Client: How does a binder cover an exposed tryptophan, pair with a strand edge and suit neighboring charges of opposite sign? That is the problem at this site on a BON domain-containing protein from Pseudomonadota.

The target sequence: MCRPSLGVVGLSNDITIKPRPNTSEIRDNILVALDRARFDPASITVTAQGGKVNLTGSVESWYEREEASAAAWAAPGTTSVNNKITVA

The starting minibinder: SEEEEAADVKLTEEEAAEIFEEVVDEKHPELKGPDGKGLRVRVEPDEDYPLQITVTLPEGVSPAEMAPAISDARAALAAAGAPDEAVGFSAD

Co-folded model of the target and the binder:
Amino acid sequence: MCRPSLGVVGLSNDITIKPRPNTSEIRDNILVALDRARFDPASITVTAQGGKVNLTGSVESWYEREEASAAAWAAPGTTSVNNKITVA
Amino acid sequence: SEEEEAADVKLTEEEAAEIFEEVVDEKHPELKGPDGKGLRVRVEPDEDYPLQITVTLPEGVSPAEMAPAISDARAALAAAGAPDEAVGFSAD
Repeated sequence: MCRPSLGVVGLSNDITIKPRPNTSEIRDNILVALDRARFDPASITVTAQGGKVNLTGSVESWYEREEASAAAWAAPGTTSVNNKITVA
Repeated sequence: SEEEEAADVKLTEEEAAEIFEEVVDEKHPELKGPDGKGLRVRVEPDEDYPLQITVTLPEGVSPAEMAPAISDARAALAAAGAPDEAVGFSAD
């Protein structure tokens, strides 16, 4: 172990690329992204199993439905998105 | 009730794959990786969709890049006869 002290390699100390299927981490990241995009968190239900994300609920437009899909794909670890959100 | 070719889908699996690949070639070449030849597209029916589009992404391409490509592909697929509810997307 001659140089583990080089944790100085930037300040990405809390942000790592994780190829792991952490269901609650994926779900929470998606919920945060949806909240920032004006979605009421009660309007959309997000579940994740491994990398498979399921979106259900109701939005006001097709644009919002696609934004929810984009938020789900952006979450680290997502490998598929099943978008069952309806447009009210 | 899942006879896809007769119900709501007027598009074959091969045609859906070609449409997705064309959208990527024209608008989303980043999905093909640094060499421009790493993308593989397979379309098969599954339990959720008569047209499940499964994309093998090249090394170095994030699944997050799928979202903008999917958005453009849905428009092209719908115009060709595959409504949104008939098409799923997966990255492996």

Consultant: Every structure and outcome here is computed, not measured. Initially, Pro63, Met66, Ala67 and Ile70 on the binder's second helix gather around target Trp73, while binder Arg74 forms a salt bridge with target Glu66. In the binder's third strand, Ala91 pairs backbones with target Thr79. Each step alters the running best, and residues are the binder's unless I say target.

Client: Do Ala64→Gln and Arg74→Lys make this a weaker binder?

Consultant: No, predicted binding is about unchanged, so neither is kept. On the helix, Gln64 adds a hydrogen bond to the backbone of target Ala74, which alanine only grazes. Lys74 preserves the positive charge and the bridge to target Glu66.

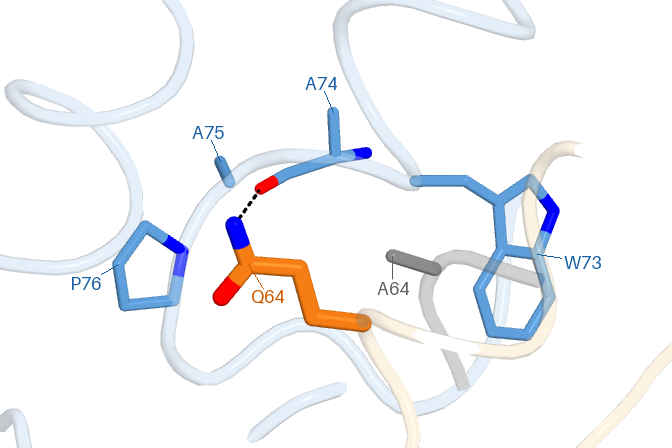
Ala64→Gln near target Trp73 and Ala74, with the old side chain gray, the new orange and the target blue. Here and below, any dashes link polar atoms that lie close in one sampled model; only those that persist from model to model count as bonds in the text.

Client: Is the Ala64→Val, Met66→Tyr variant worth pursuing?

Consultant: No, it is predicted to bind far worse, with no reliable placement. A rigid ring may not fit where flexible methionine meets target Trp73, though valine could share the blame.

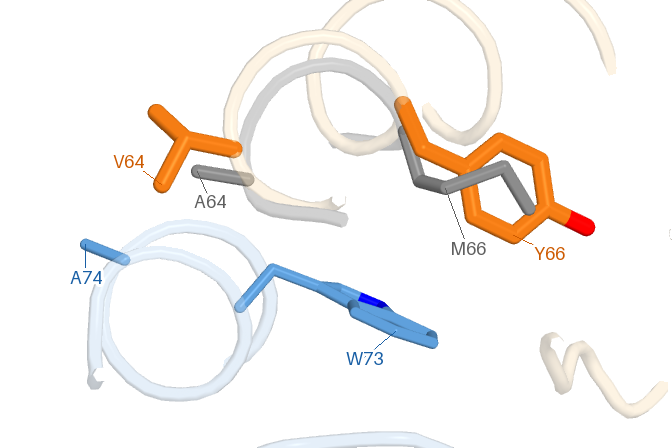
Ala64→Val and Met66→Tyr beside target Trp73 and Ala74.

Client: Tell me whether Asp48→Gly, Met66→Glu and Asp84→Tyr improve affinity.

Consultant: No, predicted affinity drops sharply, and the docking is uncertain. Putting a charge against target Trp73 is plausibly costly, but the two loop changes may matter too.

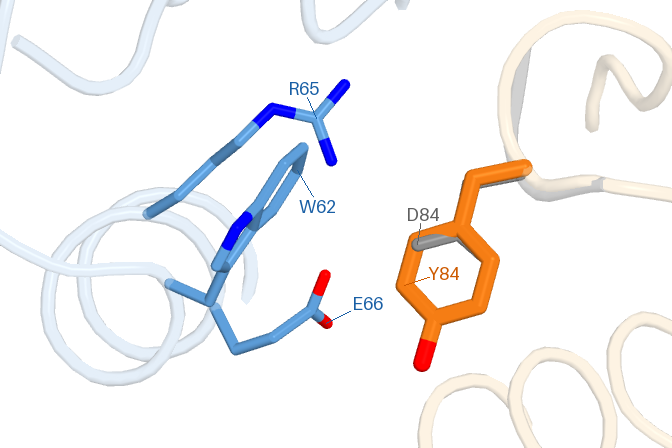
Asp84→Tyr laid onto the earlier pose, near target Trp62, Arg65 and Glu66.

Client: Do Tyr49→Glu and Ser90→His weaken binding?

Consultant: Yes, modelled binding is far weaker, without a dependable complex. Loop residue Tyr49 normally hydrogen-bonds to target Asn82, and Ser90 rests against target Ser80; either contact may suffer.

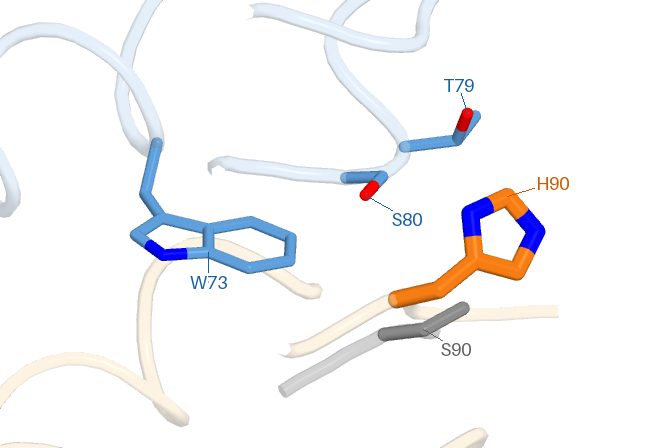
Ser90→His near target Thr79 and Ser80.

Client: Is Ala67→Gln with Ser90→Thr worth pursuing?

Consultant: Not for binding; the prediction hardly moves. Gln67 retains alanine's packing and adds hydrogen bonds to target Glu66 and Ser69, perhaps merely replacing bonds to water. Thr90 still meets target Ser80.

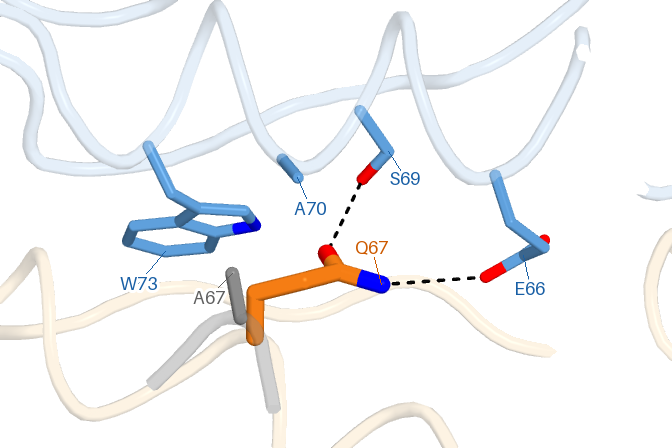
Ala67→Gln among target Glu66, Ser69, Ala70 and Trp73.

Client: Do Tyr49→Leu, Ala64→Phe and Ala91→Lys improve affinity?

Consultant: No, computed affinity is steady. Phe64 lies against target Ala70 and Ala74, and Lys91 bonds to the backbone of target Thr78. But the binder shifts, losing its links to target Asn82 and Glu66, so gains and losses may cancel.

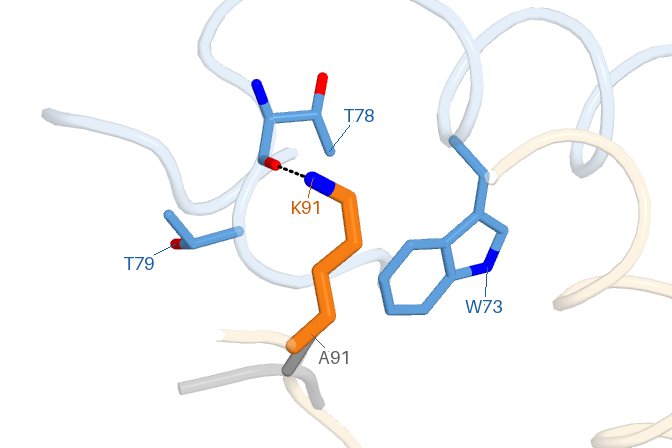
Ala91→Lys beside target Trp73, Thr78 and Thr79.

Client: Do Pro63→Lys and Met66→Leu make it weaker?

Consultant: No, expected binding is much the same. Lys63 trades contact with target Trp73 for hydrogen bonds to the backbone of target Ala75 and Thr78. Leu66 stays against the tryptophan, suggesting another aliphatic side chain can serve.

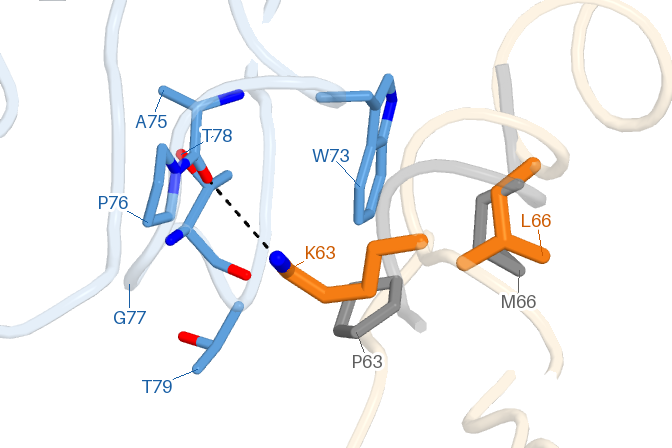
Pro63→Lys and Met66→Leu near target Trp73, Ala75 and Thr78.

Client: Is the Tyr49→Phe, Ala67→Glu, Phe89→Tyr variant worth pursuing?

Consultant: No, it is predicted to bind worse and cannot be placed with confidence. Glutamate may be ill suited to alanine's nonpolar spot against target Ala70 and Trp73, though its effect is not isolated.

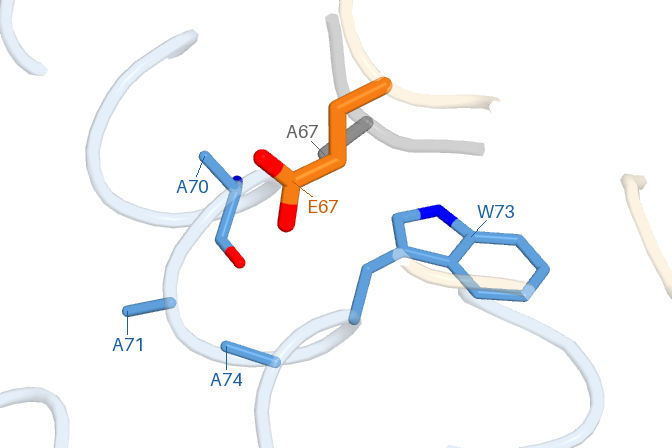
Ala67→Glu beside target Ala70 and Trp73.

Client: Can you say whether Ile70→Ala and Arg74→Glu improve affinity?

Consultant: Yes, predicted affinity improves, making this the running best. The charge reversal moves the salt bridge from target Glu66 to target Arg65. Ala70 gives up isoleucine's contact with target Trp73, while Phe89 gains one, possibly using the vacated room. Either change could be responsible.

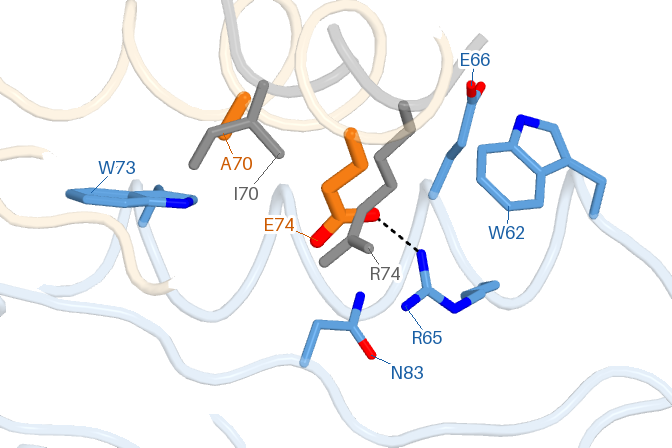
Arg74→Glu and Ile70→Ala with target Arg65, Glu66 and Trp73.

Client: Do Glu74→Asp and Phe89→His weaken that design?

Consultant: Yes, it is far weaker in prediction, with no trustworthy arrangement. Shorter aspartate may not reach target Arg65, and polar histidine may replace phenylalanine poorly against target Trp73.

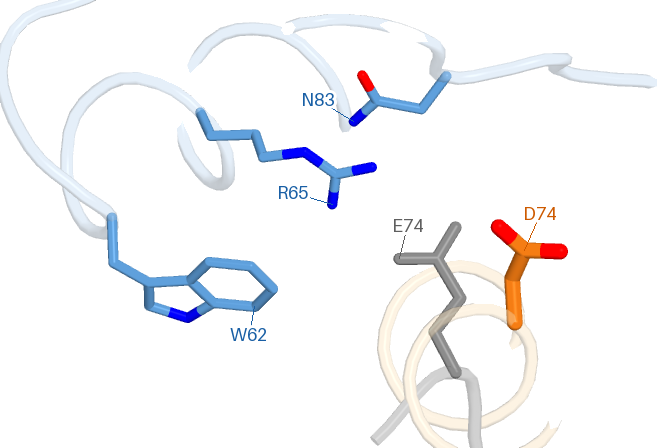
Glu74→Asp laid onto the earlier pose, near target Trp62 and Arg65.

Client: Is Glu4→Ser with Ala75→Lys worth pursuing?

Consultant: Not for binding, which is predicted to stay level, so neither carries forward. Lys75 extends from the helix to target Trp62, a contact alanine lacks, without evident benefit. Loop position 4 stays off the interface.

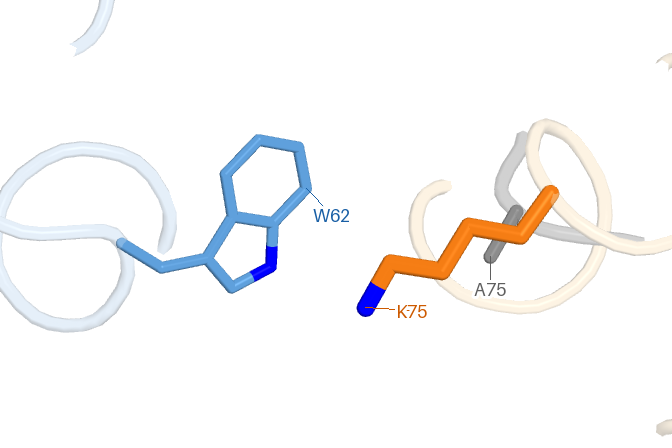
Ala75→Lys beside target Trp62.

Client: Do Pro63→Tyr and Ala67→Arg improve affinity?

Consultant: No, modelled affinity falls steeply, and no convincing complex emerges. Pro63 only brushes target Trp73, but Ala67 sits close against target Ser69, Ala70 and Trp73, where arginine's bulk and charge may be hard to accommodate.

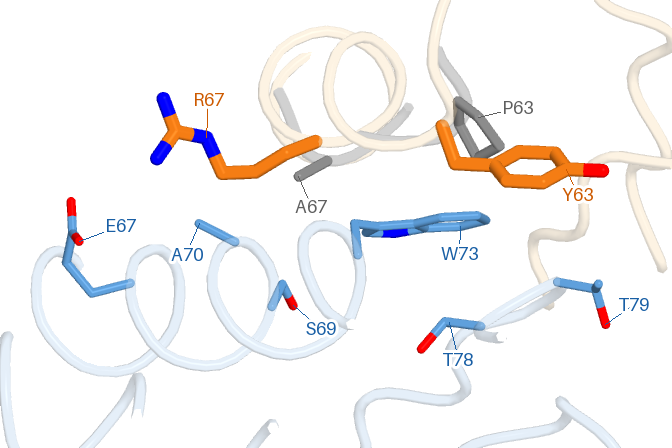
Ala67→Arg and Pro63→Tyr near target Ser69, Ala70 and Trp73.

Client: Do Gln52→Arg and Ala67→Gly make a weaker binder?

Consultant: No, a stronger one by prediction, and both join the running best. In the second strand, Arg52 gains a hydrogen bond to target Asn82 as Tyr49 loses its own. Gly67 sheds most of alanine's packing, and Phe89 leaves target Trp73. The new bond may help, but the contacts don't fully explain the gain.

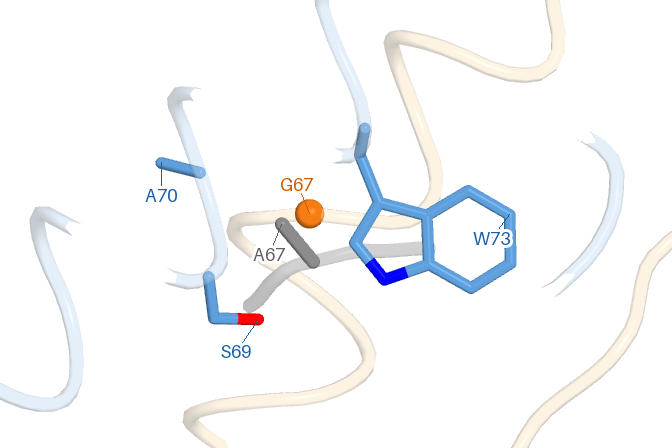
Ala67→Gly facing target Ser69, Ala70 and Trp73.

Client: Is the Glu44→Arg, Ala75→Lys variant worth pursuing?

Consultant: Yes, it is expected to bind better, and both are kept. This time Lys75 forms a salt bridge with target Glu66, complementing Glu74's bridge to target Arg65. Position 44, in the first strand, makes no lasting contact either way, though its charge reversal could act at a distance.

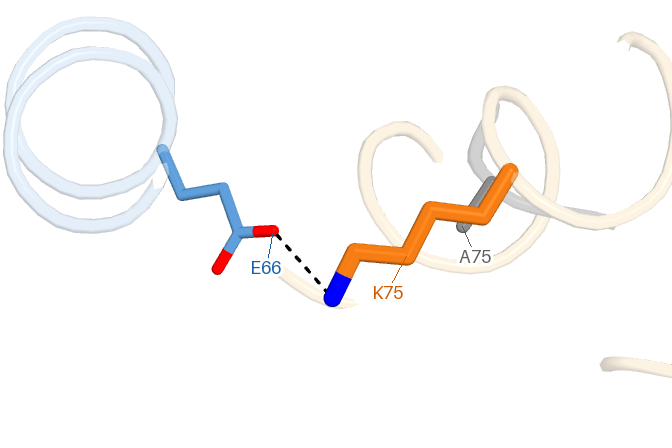
Ala75→Lys beside target Glu66.

Client: Tell me whether Glu3→Ser, Gly67→Ala and Glu74→Asp improve affinity.

Consultant: No, computed affinity drops greatly. Ala67 regains packing against target Ala70 and Trp73, and position 3 remains uninvolved. Asp74 scarcely reaches target Arg65, so the lost salt bridge is the likeliest cause.

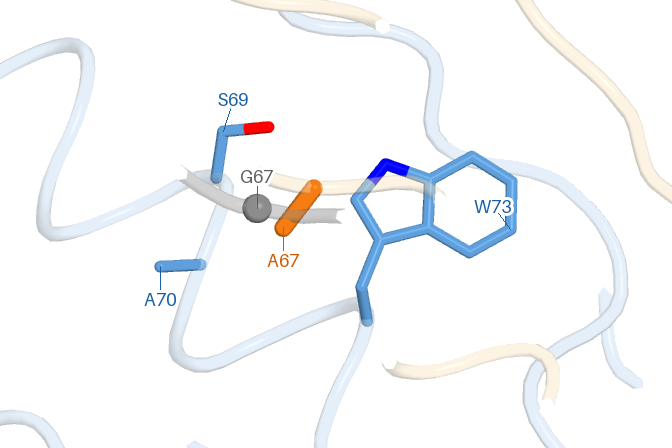
Gly67→Ala facing target Ser69, Ala70 and Trp73.

Client: Do Glu74→Pro and Ala91→Leu weaken binding?

Consultant: Yes, predicted binding is much weaker. Leu91 keeps alanine's contacts with target Trp73 and Thr79. Suspicion therefore falls on proline, which removes the bridge to target Arg65 and may distort the helix.

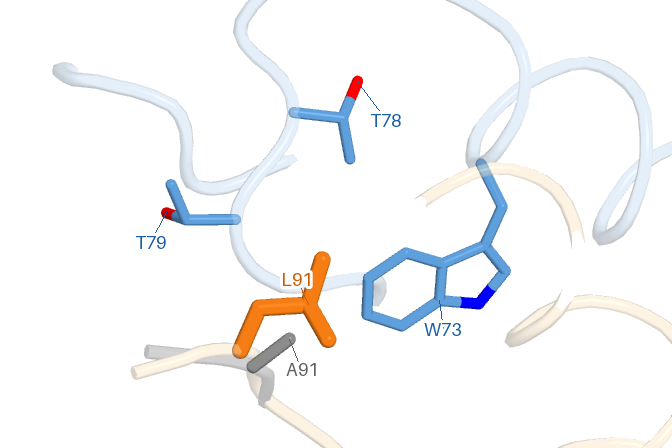
Ala91→Leu beside target Trp73, Thr78 and Thr79.

Client: Is the Glu2→Pro, Glu4→Ser, Ser62→Phe variant worth pursuing?

Consultant: Yes, modelled binding is better, and it becomes the running best. None of these loop positions holds a target contact before or after. Pro63 now settles against target Trp73 and Ser90 against target Ser80, suggesting an indirect effect whose cause is unclear.

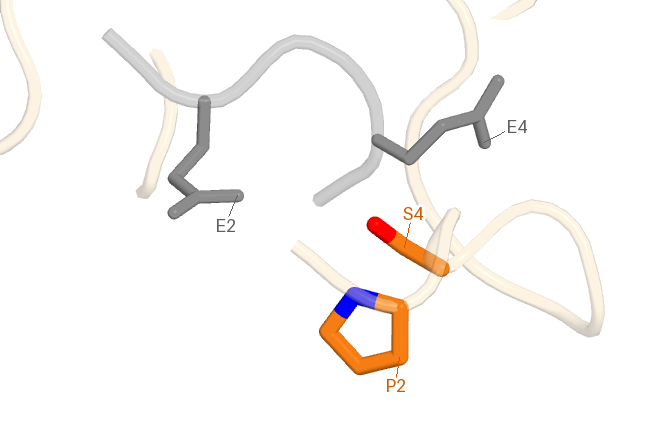
Glu2→Pro and Glu4→Ser, with the old binder laid onto the new pose and no target residue close enough to draw.

Client: Do Asp48→Ser, Ser71→Asp and Asp84→Val improve affinity?

Consultant: No, predicted affinity drops heavily. The loop changes remove two salt bridges, from Asp48 to target Lys52 and from Asp84 to target Arg65. On the helix, Asp71 replaces a neutral neighbor of target Glu66 with a like charge. All three plausibly hurt.

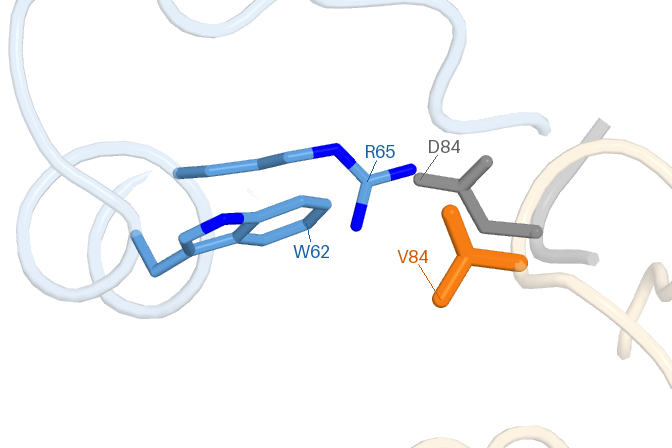
Asp84→Val beside target Trp62 and Arg65.

Client: Which design is best overall?

Consultant: The one carrying Glu2→Pro, Glu4→Ser, Glu44→Arg, Gln52→Arg, Ser62→Phe, Ala67→Gly, Ile70→Ala, Arg74→Glu and Ala75→Lys. It is predicted to bind far better than the start, with a confidently modelled interface.

Its sequence: SPESEAADVKLTEEEAAEIFEEVVDEKHPELKGPDGKGLRVRVRPDEDYPLRITVTLPEGVFPAEMGPAASDAEKALAAAGAPDEAVGFSAD

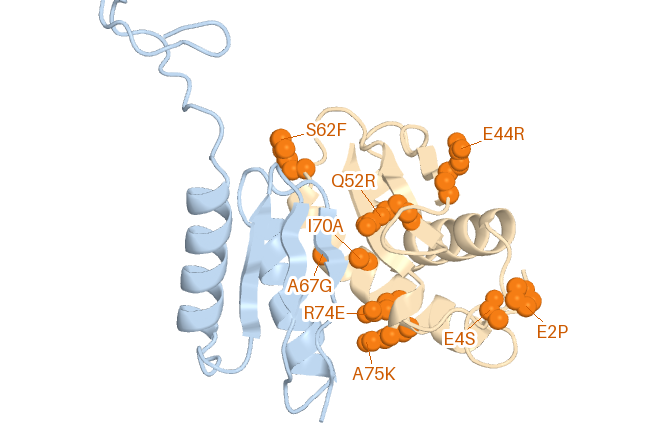
The whole final complex, target pale blue and binder pale orange, with side chains that differ from the start as orange spheres.

Client: So what does this target want from a binder?

Consultant: The predictions favor nonpolar cover for target Trp73 from Pro63, Met66 and Ala91, with small residues at 67 and 70. Alongside, the backbones of Phe89 and Ala91 pair with target Val81 and Thr79. Around that core, they favor matched charges: Glu74 and Asp84 for target Arg65, Lys75 for target Glu66, and Glu47 and Asp48 for target Lys52. Asp48 and Arg52 also supply hydrogen bonds to target Asn82.

They disfavor aspartate or proline at 74, glutamate or tyrosine at 66, charged residues at 67, an acid at 71 and loss of the loop aspartates. Since every step combines changes, these individual preferences remain inferences.